An arginine, long and positively charged, sits on a helix of the target, a SnoaL-like domain-containing protein from Hypocreomycetidae. The binder is an 89-residue minibinder. Structures and outcomes here are model predictions, so experiments might show something different.

Target sequence: MSFKETIENTATGWISDLESRSLDIVVSKWTDDIHYAVHPDDAGVYPMTREQFRTNDRTATIFQNLKLFKIRVNEIYSDAEKRTVTMVCTSNGELEVGPYRTDCLFVLTMTEDGKKIVKLTEWLDTHSRQ

Starting binder: SAEIEREAEKLEREMARFRRLVREGASYAEKFLQALKVVKIIRRIARLLEEAGGKDAEKRREYYREMREFLREIAKELGIYFFADVPSE

Predicted starting complex, target first:
Amino acid sequence: MSFKETIENTATGWISDLESRSLDIVVSKWTDDIHYAVHPDDAGVYPMTREQFRTNDRTATIFQNLKLFKIRVNEIYSDAEKRTVTMVCTSNGELEVGPYRTDCLFVLTMTEDGKKIVKLTEWLDTHSRQ
Amino acid sequence: SAEIEREAEKLEREMARFRRLVREGASYAEKFLQALKVVKIIRRIARLLEEAGGKDAEKRREYYREMREFLREIAKELGIYFFADVPSE
Repeated sequence: MSFKETIENTATGWISDLESRSLDIVVSKWTDDIHYAVHPDDAGVYPMTREQFRTNDRTATIFQNLKLFKIRVNEIYSDAEKRTVTMVCTSNGELEVGPYRTDCLFVLTMTEDGKKIVKLTEWLDTHSRQ
Repeated sequence: SAEIEREAEKLEREMARFRRLVREGASYAEKFLQALKVVKIIRRIARLLEEAGGKDAEKRREYYREMREFLREIAKELGIYFFADVPSE
């Protein structure tokens, strides 16, 4: 398996980890000192390490309230030399109050062996039109 | 209708509570749960407006505009765009 295929598998594997809605699984590919950020960050709470993410209640709150959560990877781009993978995604969830949808971009930077994530940035579209 | 007006008054109160939570630096969970209350009311108003049909089209457009603004404000704060059956502009 090429290094390019390895980092792409790590990235798409992390999308599956998100769909599991288990915090332990979601961070299983992260290094301890990961640089994790979500944009926009109007509240100024990012970046986070793995432990900061585990103790922040955002993802836990969302997971606790979801009935369904699926992420479609629409496009994937990788750069083996920079050890980066970019995924253009649509996430869909169901809440008691109805569906939610977020168009998002994930940018991941991998370790030298390509099997762990050292940097992860989410870019969320908060101005989507219907 | 009187029902739509009552729900709109409730919407304004619950949105004011959401804005207060934001100003006070409340937890994500507190803001999220309050946003769900707002979205639930928005969905009810949207249903009532659809059932009322074309009566008072200008007032109906004002309700939709306000509700779209609230949904965008919530999405900016929480990173979640809720589908509430409010027409796009």

Initially, the binder's second helix runs from target R58, that arginine, past T61 to V97, while its tail loop lies against target L95 and Y100. Each mutant edits the best design so far and is compared with it.

Problem. Are Y to V at position 28 and F to W at position 82 likely to hurt binding?

Solution. Yes, binding is predicted to weaken. The pose shifts, and the smaller helix residue V28 keeps target R58 but trades T61 and I62 for D57. In the tail, W82 leaves target L95 for I62, Y100 and T102. Either edit could be responsible.

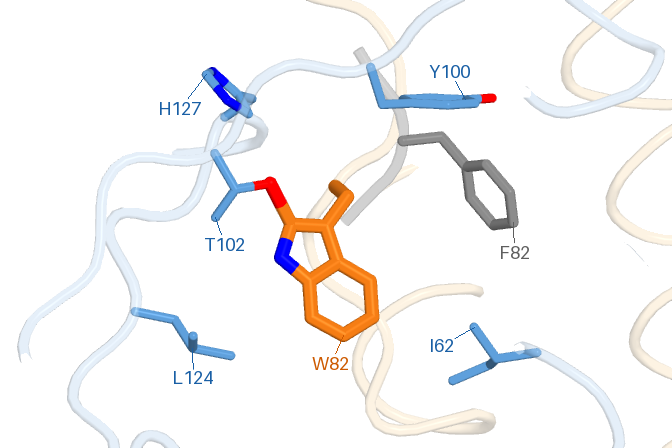
F to W at position 82 near target I62, Y100 and T102, with the old side chain gray, the new one orange and target residues blue. Only one of the repeated predictions is pictured each time, with dashes for its possible hydrogen bonds; the discussion ignores those that don't recur across predictions.

Problem. Are R to M at position 43 and A to L at position 75 favourable?

Solution. No, the prediction is unfavourable. On the second helix, M43 packs against target V97 but cannot make arginine's hydrogen bond to its backbone. That loss may outweigh the closer fit of L75, on the third helix, against target T126.

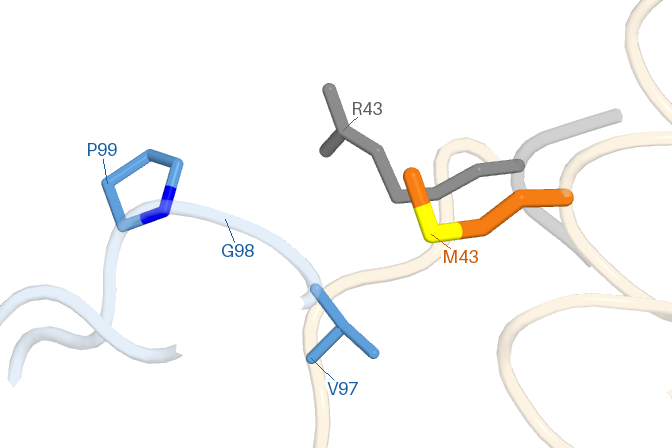
R to M at position 43 beside target V97, G98 and P99.

Problem. What is expected of L to W at position 36 and E to Q at position 89?

Solution. Probably diminished binding, with no reliable pose. L36 rests on target V97, where tryptophan may be too bulky. Terminal E89 has no steady contact to lose, though its charge could matter.

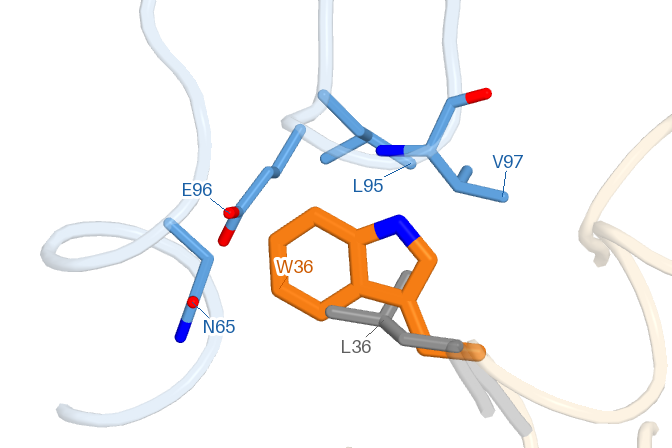
L to W at position 36 near target L95, E96 and V97.

Problem. Would S to K at position 27 and Y to E at position 28 harm the interaction?

Solution. Yes, according to the prediction. Loop position 27 only grazes target D57 either way. E28 keeps target R58 but loses T61 and I62, suggesting that an opposite charge cannot replace nonpolar packing here.

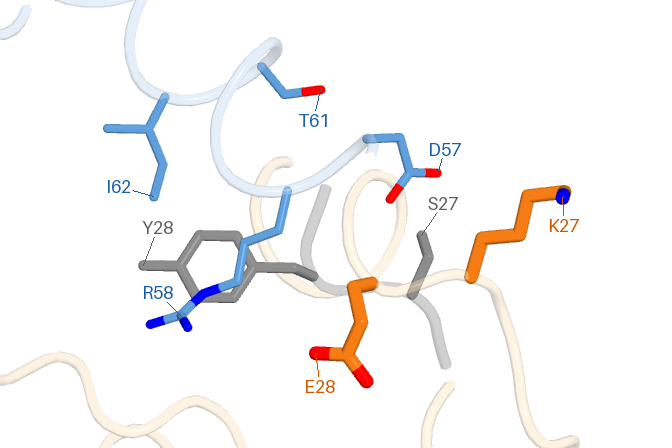
S to K at position 27 and Y to E at position 28 near target D57, R58 and T61.

Problem. Do L to R at position 36 and F to I at position 82 favour binding?

Solution. They are predicted to be neutral and are not kept. R36 still lies against target V97 and adds a salt bridge to E96, while I82 preserves the contact with target L95. The extra charge pairing brings no evident net gain.

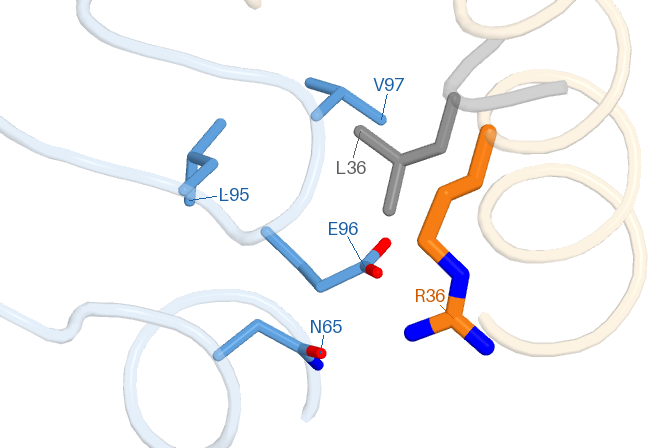
L to R at position 36 beside target E96 and V97.

Problem. What should follow from Y to D at position 28 and I to F at position 80?

Solution. Weaker binding is expected. D28 retains only target R58, and in the tail F80 loses isoleucine's packing against target I62 and Y100. Both edits give up nonpolar contact, a plausible cause.

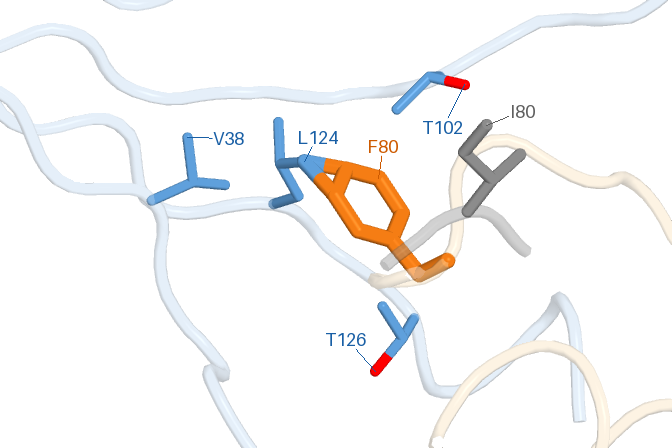
I to F at position 80 near target T102, L124 and T126.

Problem. Are G to W at position 79 and F to M at position 82 likely to hurt?

Solution. No, they are predicted to help, and both are carried forward. Glycine, lacking a side chain, only brushes the target. In a shifted pose, W79 covers target A43, V45, Y46 and R58, with a backbone hydrogen bond to R58. Flexible M82 keeps target L95 and adds Y100. The gain plausibly comes from burying more surface.

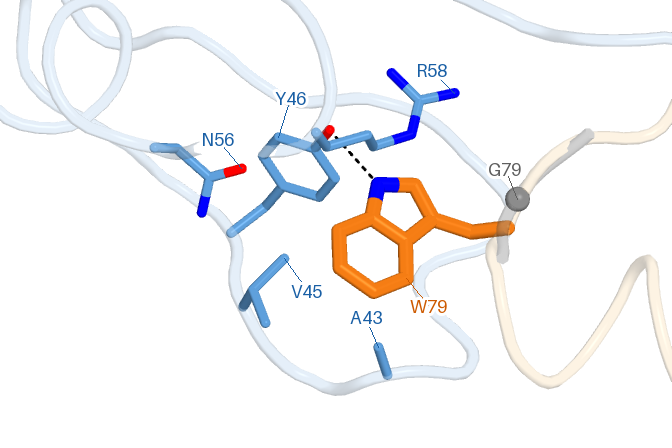
G to W at position 79 among target A43, V45, Y46 and R58.

Problem. Are Y to V at position 28 and L to M at position 36 favourable?

Solution. Yes, the prediction is favourable, and both are kept. V28 holds target R58 and T61 and adds D57, while M36 stays on target V97. The pose shifts, and binder E77 takes over from W79 in making a backbone hydrogen bond to target R58. The same valine appeared in a losing mutant, so its value may depend on its surroundings.

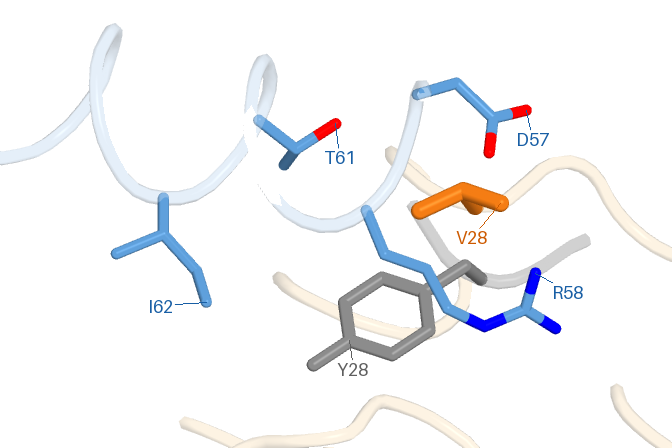
Y to V at position 28 beside target D57, R58 and T61.

Problem. What is the expected outcome of A to E at position 29 and D to E at position 85?

Solution. Probably unchanged binding, so neither is adopted here. Helix residue E29 only skims target T61 and N65, and tail residue E85 only skims target P99, which fits the small effect.

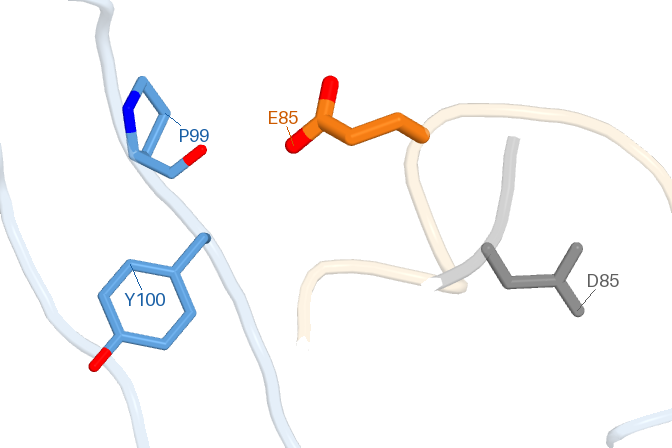
D to E at position 85 near target P99 and Y100.

Problem. Would A to S at position 75 and D to E at position 85 hurt?

Solution. Yes, the predicted loss is large. Position 75 has no steady contact before or after, and E85 just grazes target R101 and S128. Elsewhere, binder W79 loses target M48 and N56. Serine favours helices less than alanine, so it may unsettle the helix leading to W79.

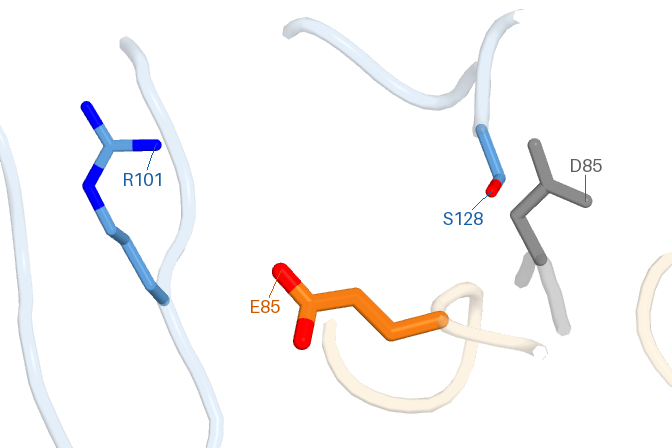
D to E at position 85 near target R101 and S128.

Problem. Are W to G at position 79 and D to E at position 85 favourable?

Solution. No, they are predicted to be strongly unfavourable. The pose shifts and E85 meets target S128, but G79 gives up the ring's packing on target V45, M48, N56 and R58. Since E85 also appears in a neutral mutant, the missing tryptophan is the likelier cause.

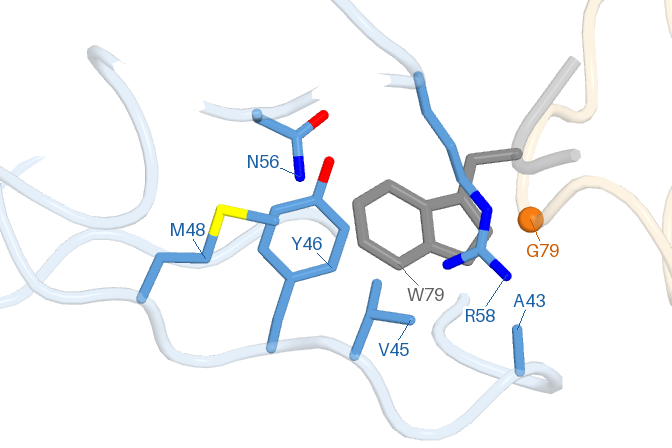
W to G at position 79 near target V45, M48, N56 and R58.

Problem. What is expected of E to L at position 77 and F to N at position 83?

Solution. Much weaker predicted binding, with no dependable pose. Leucine cannot form the salt bridge that E77, on the third helix, makes with target R58. F83 has no steady target contact, though replacing it could disturb the tail.

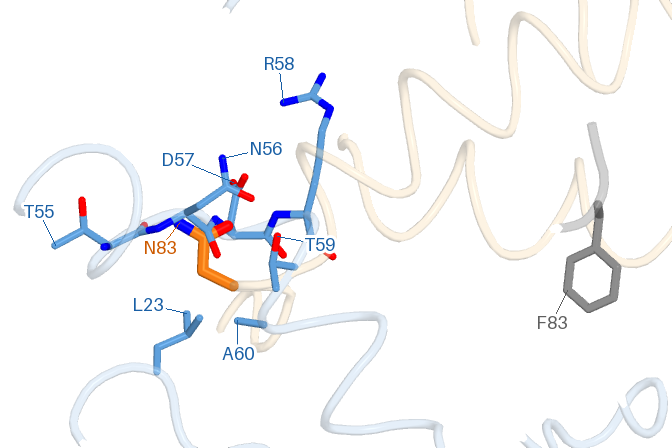
F to N at position 83, with target N56, D57 and R58.

Problem. Are A to R at position 29 and D to E at position 85 likely to hurt?

Solution. Probably, though the prediction is uncertain. R29 loses alanine's faint touch on target T61, and E85 brushes target P99. These contacts explain little.

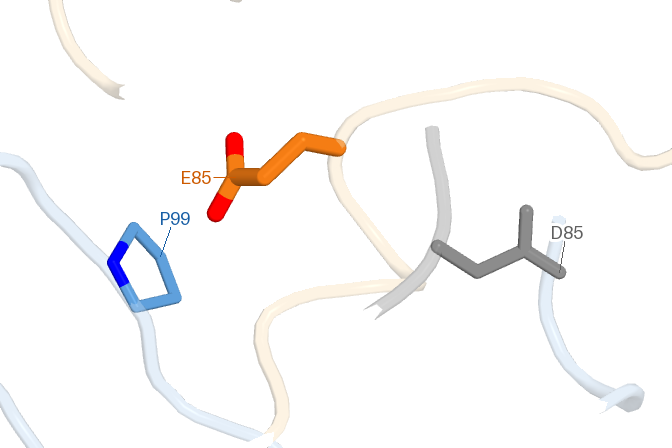
D to E at position 85 near target P99.

Problem. Do F to L at position 32 and Y to E at position 81 favour binding?

Solution. No, the predicted loss is severe, and no convincing pose emerges. Helix residue F32 packs against target T61 and N65, and tail residue Y81 against target P40 and T126. Removing both rings may strip support from two parts of the interface.

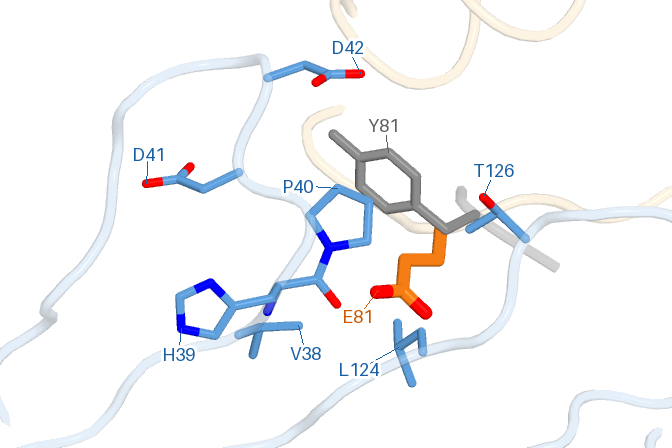
Y to E at position 81 near target P40, D42 and T126.

Problem. What should follow from V to R at position 28 and L to R at position 78?

Solution. Sharply diminished binding is expected, with no reliable pose. V28 lies against target R58, and L78, on the third helix, grazes it. Two more positive charges there would plausibly repel it.

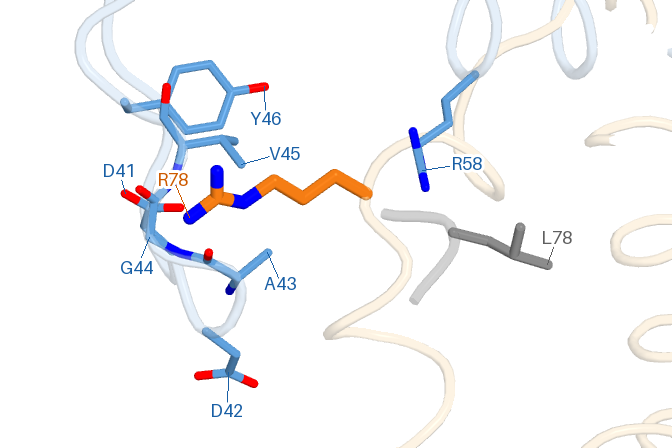
L to R at position 78 near target V45, Y46 and R58.

Problem. Would A to E at position 29 and F to Y at position 83 hurt?

Solution. No, they are predicted to help, and both are carried forward. E29, like alanine, only skims target T61. Where phenylalanine has no steady contact, Y83 packs against target T126 and hydrogen-bonds to D42, although binder Y81 loses target P40 and T126. With E29 also present in a neutral mutant, tyrosine's added hydroxyl is the likelier source of the gain.

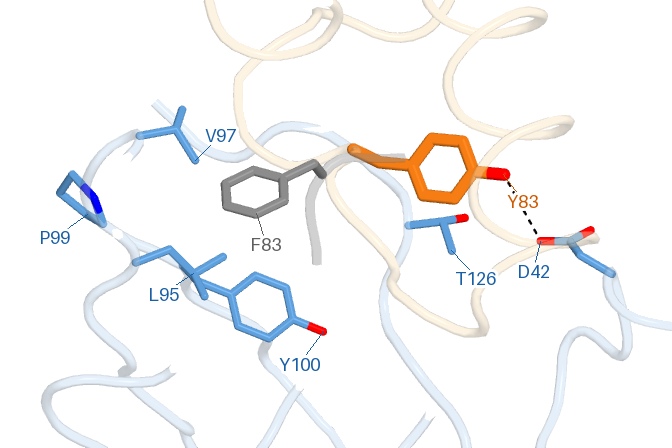
F to Y at position 83 beside target D42 and T126.

Problem. Are A to Y at position 75 and E to R at position 77 favourable?

Solution. No, predicted binding falls steeply, and the pose is unresolved. R77 replaces a salt bridge to target R58 with a like charge. Tyrosine may also crowd target D42 and A43, which A75 just touches.

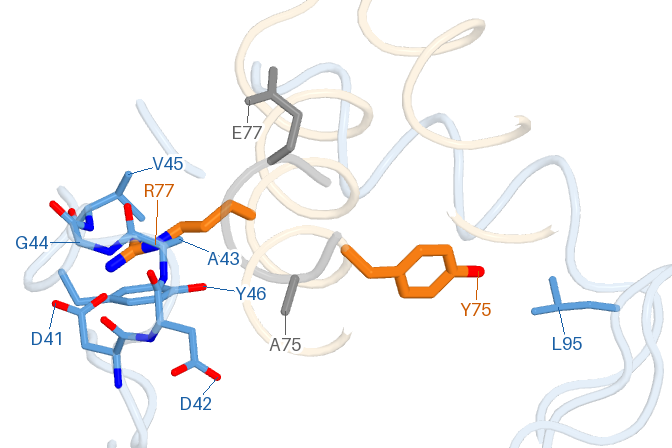
A to Y at position 75 and E to R at position 77 near target D42, A43 and V45.

The best design overall carries V28, E29, M36, W79, M82 and Y83. It is predicted to bind far better than the start, with a confidently modelled interface.

Final binder: SAEIEREAEKLEREMARFRRLVREGASVEEKFLQAMKVVKIIRRIARLLEEAGGKDAEKRREYYREMREFLREIAKELWIYMYADVPSE

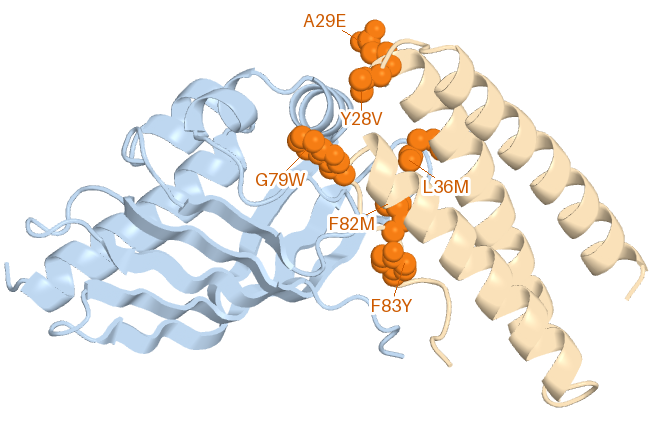
The final complex, with the target pale blue, the binder pale orange and changed side chains as orange spheres.

The predictions favour surrounding target R58 with an acid at binder position 77, a large aromatic at 79 that also covers target V45 and M48, and a nonpolar residue such as valine at 28. Along the second helix, they favour keeping F32 against target T61 and N65, a flexible chain such as methionine at 36 against target V97, and R43 bonded to the nearby target backbone. In the tail, they favour I80 and M82 on the patch formed by target I62, L95 and Y100, with tyrosines at 81 and 83 beside target D42.

Because edits come in pairs, the cautions are inferences: avoid new positive charge near target R58, charged residues at binder position 28, tryptophan at 36, glycine at 79, and replacing the alanine at 75.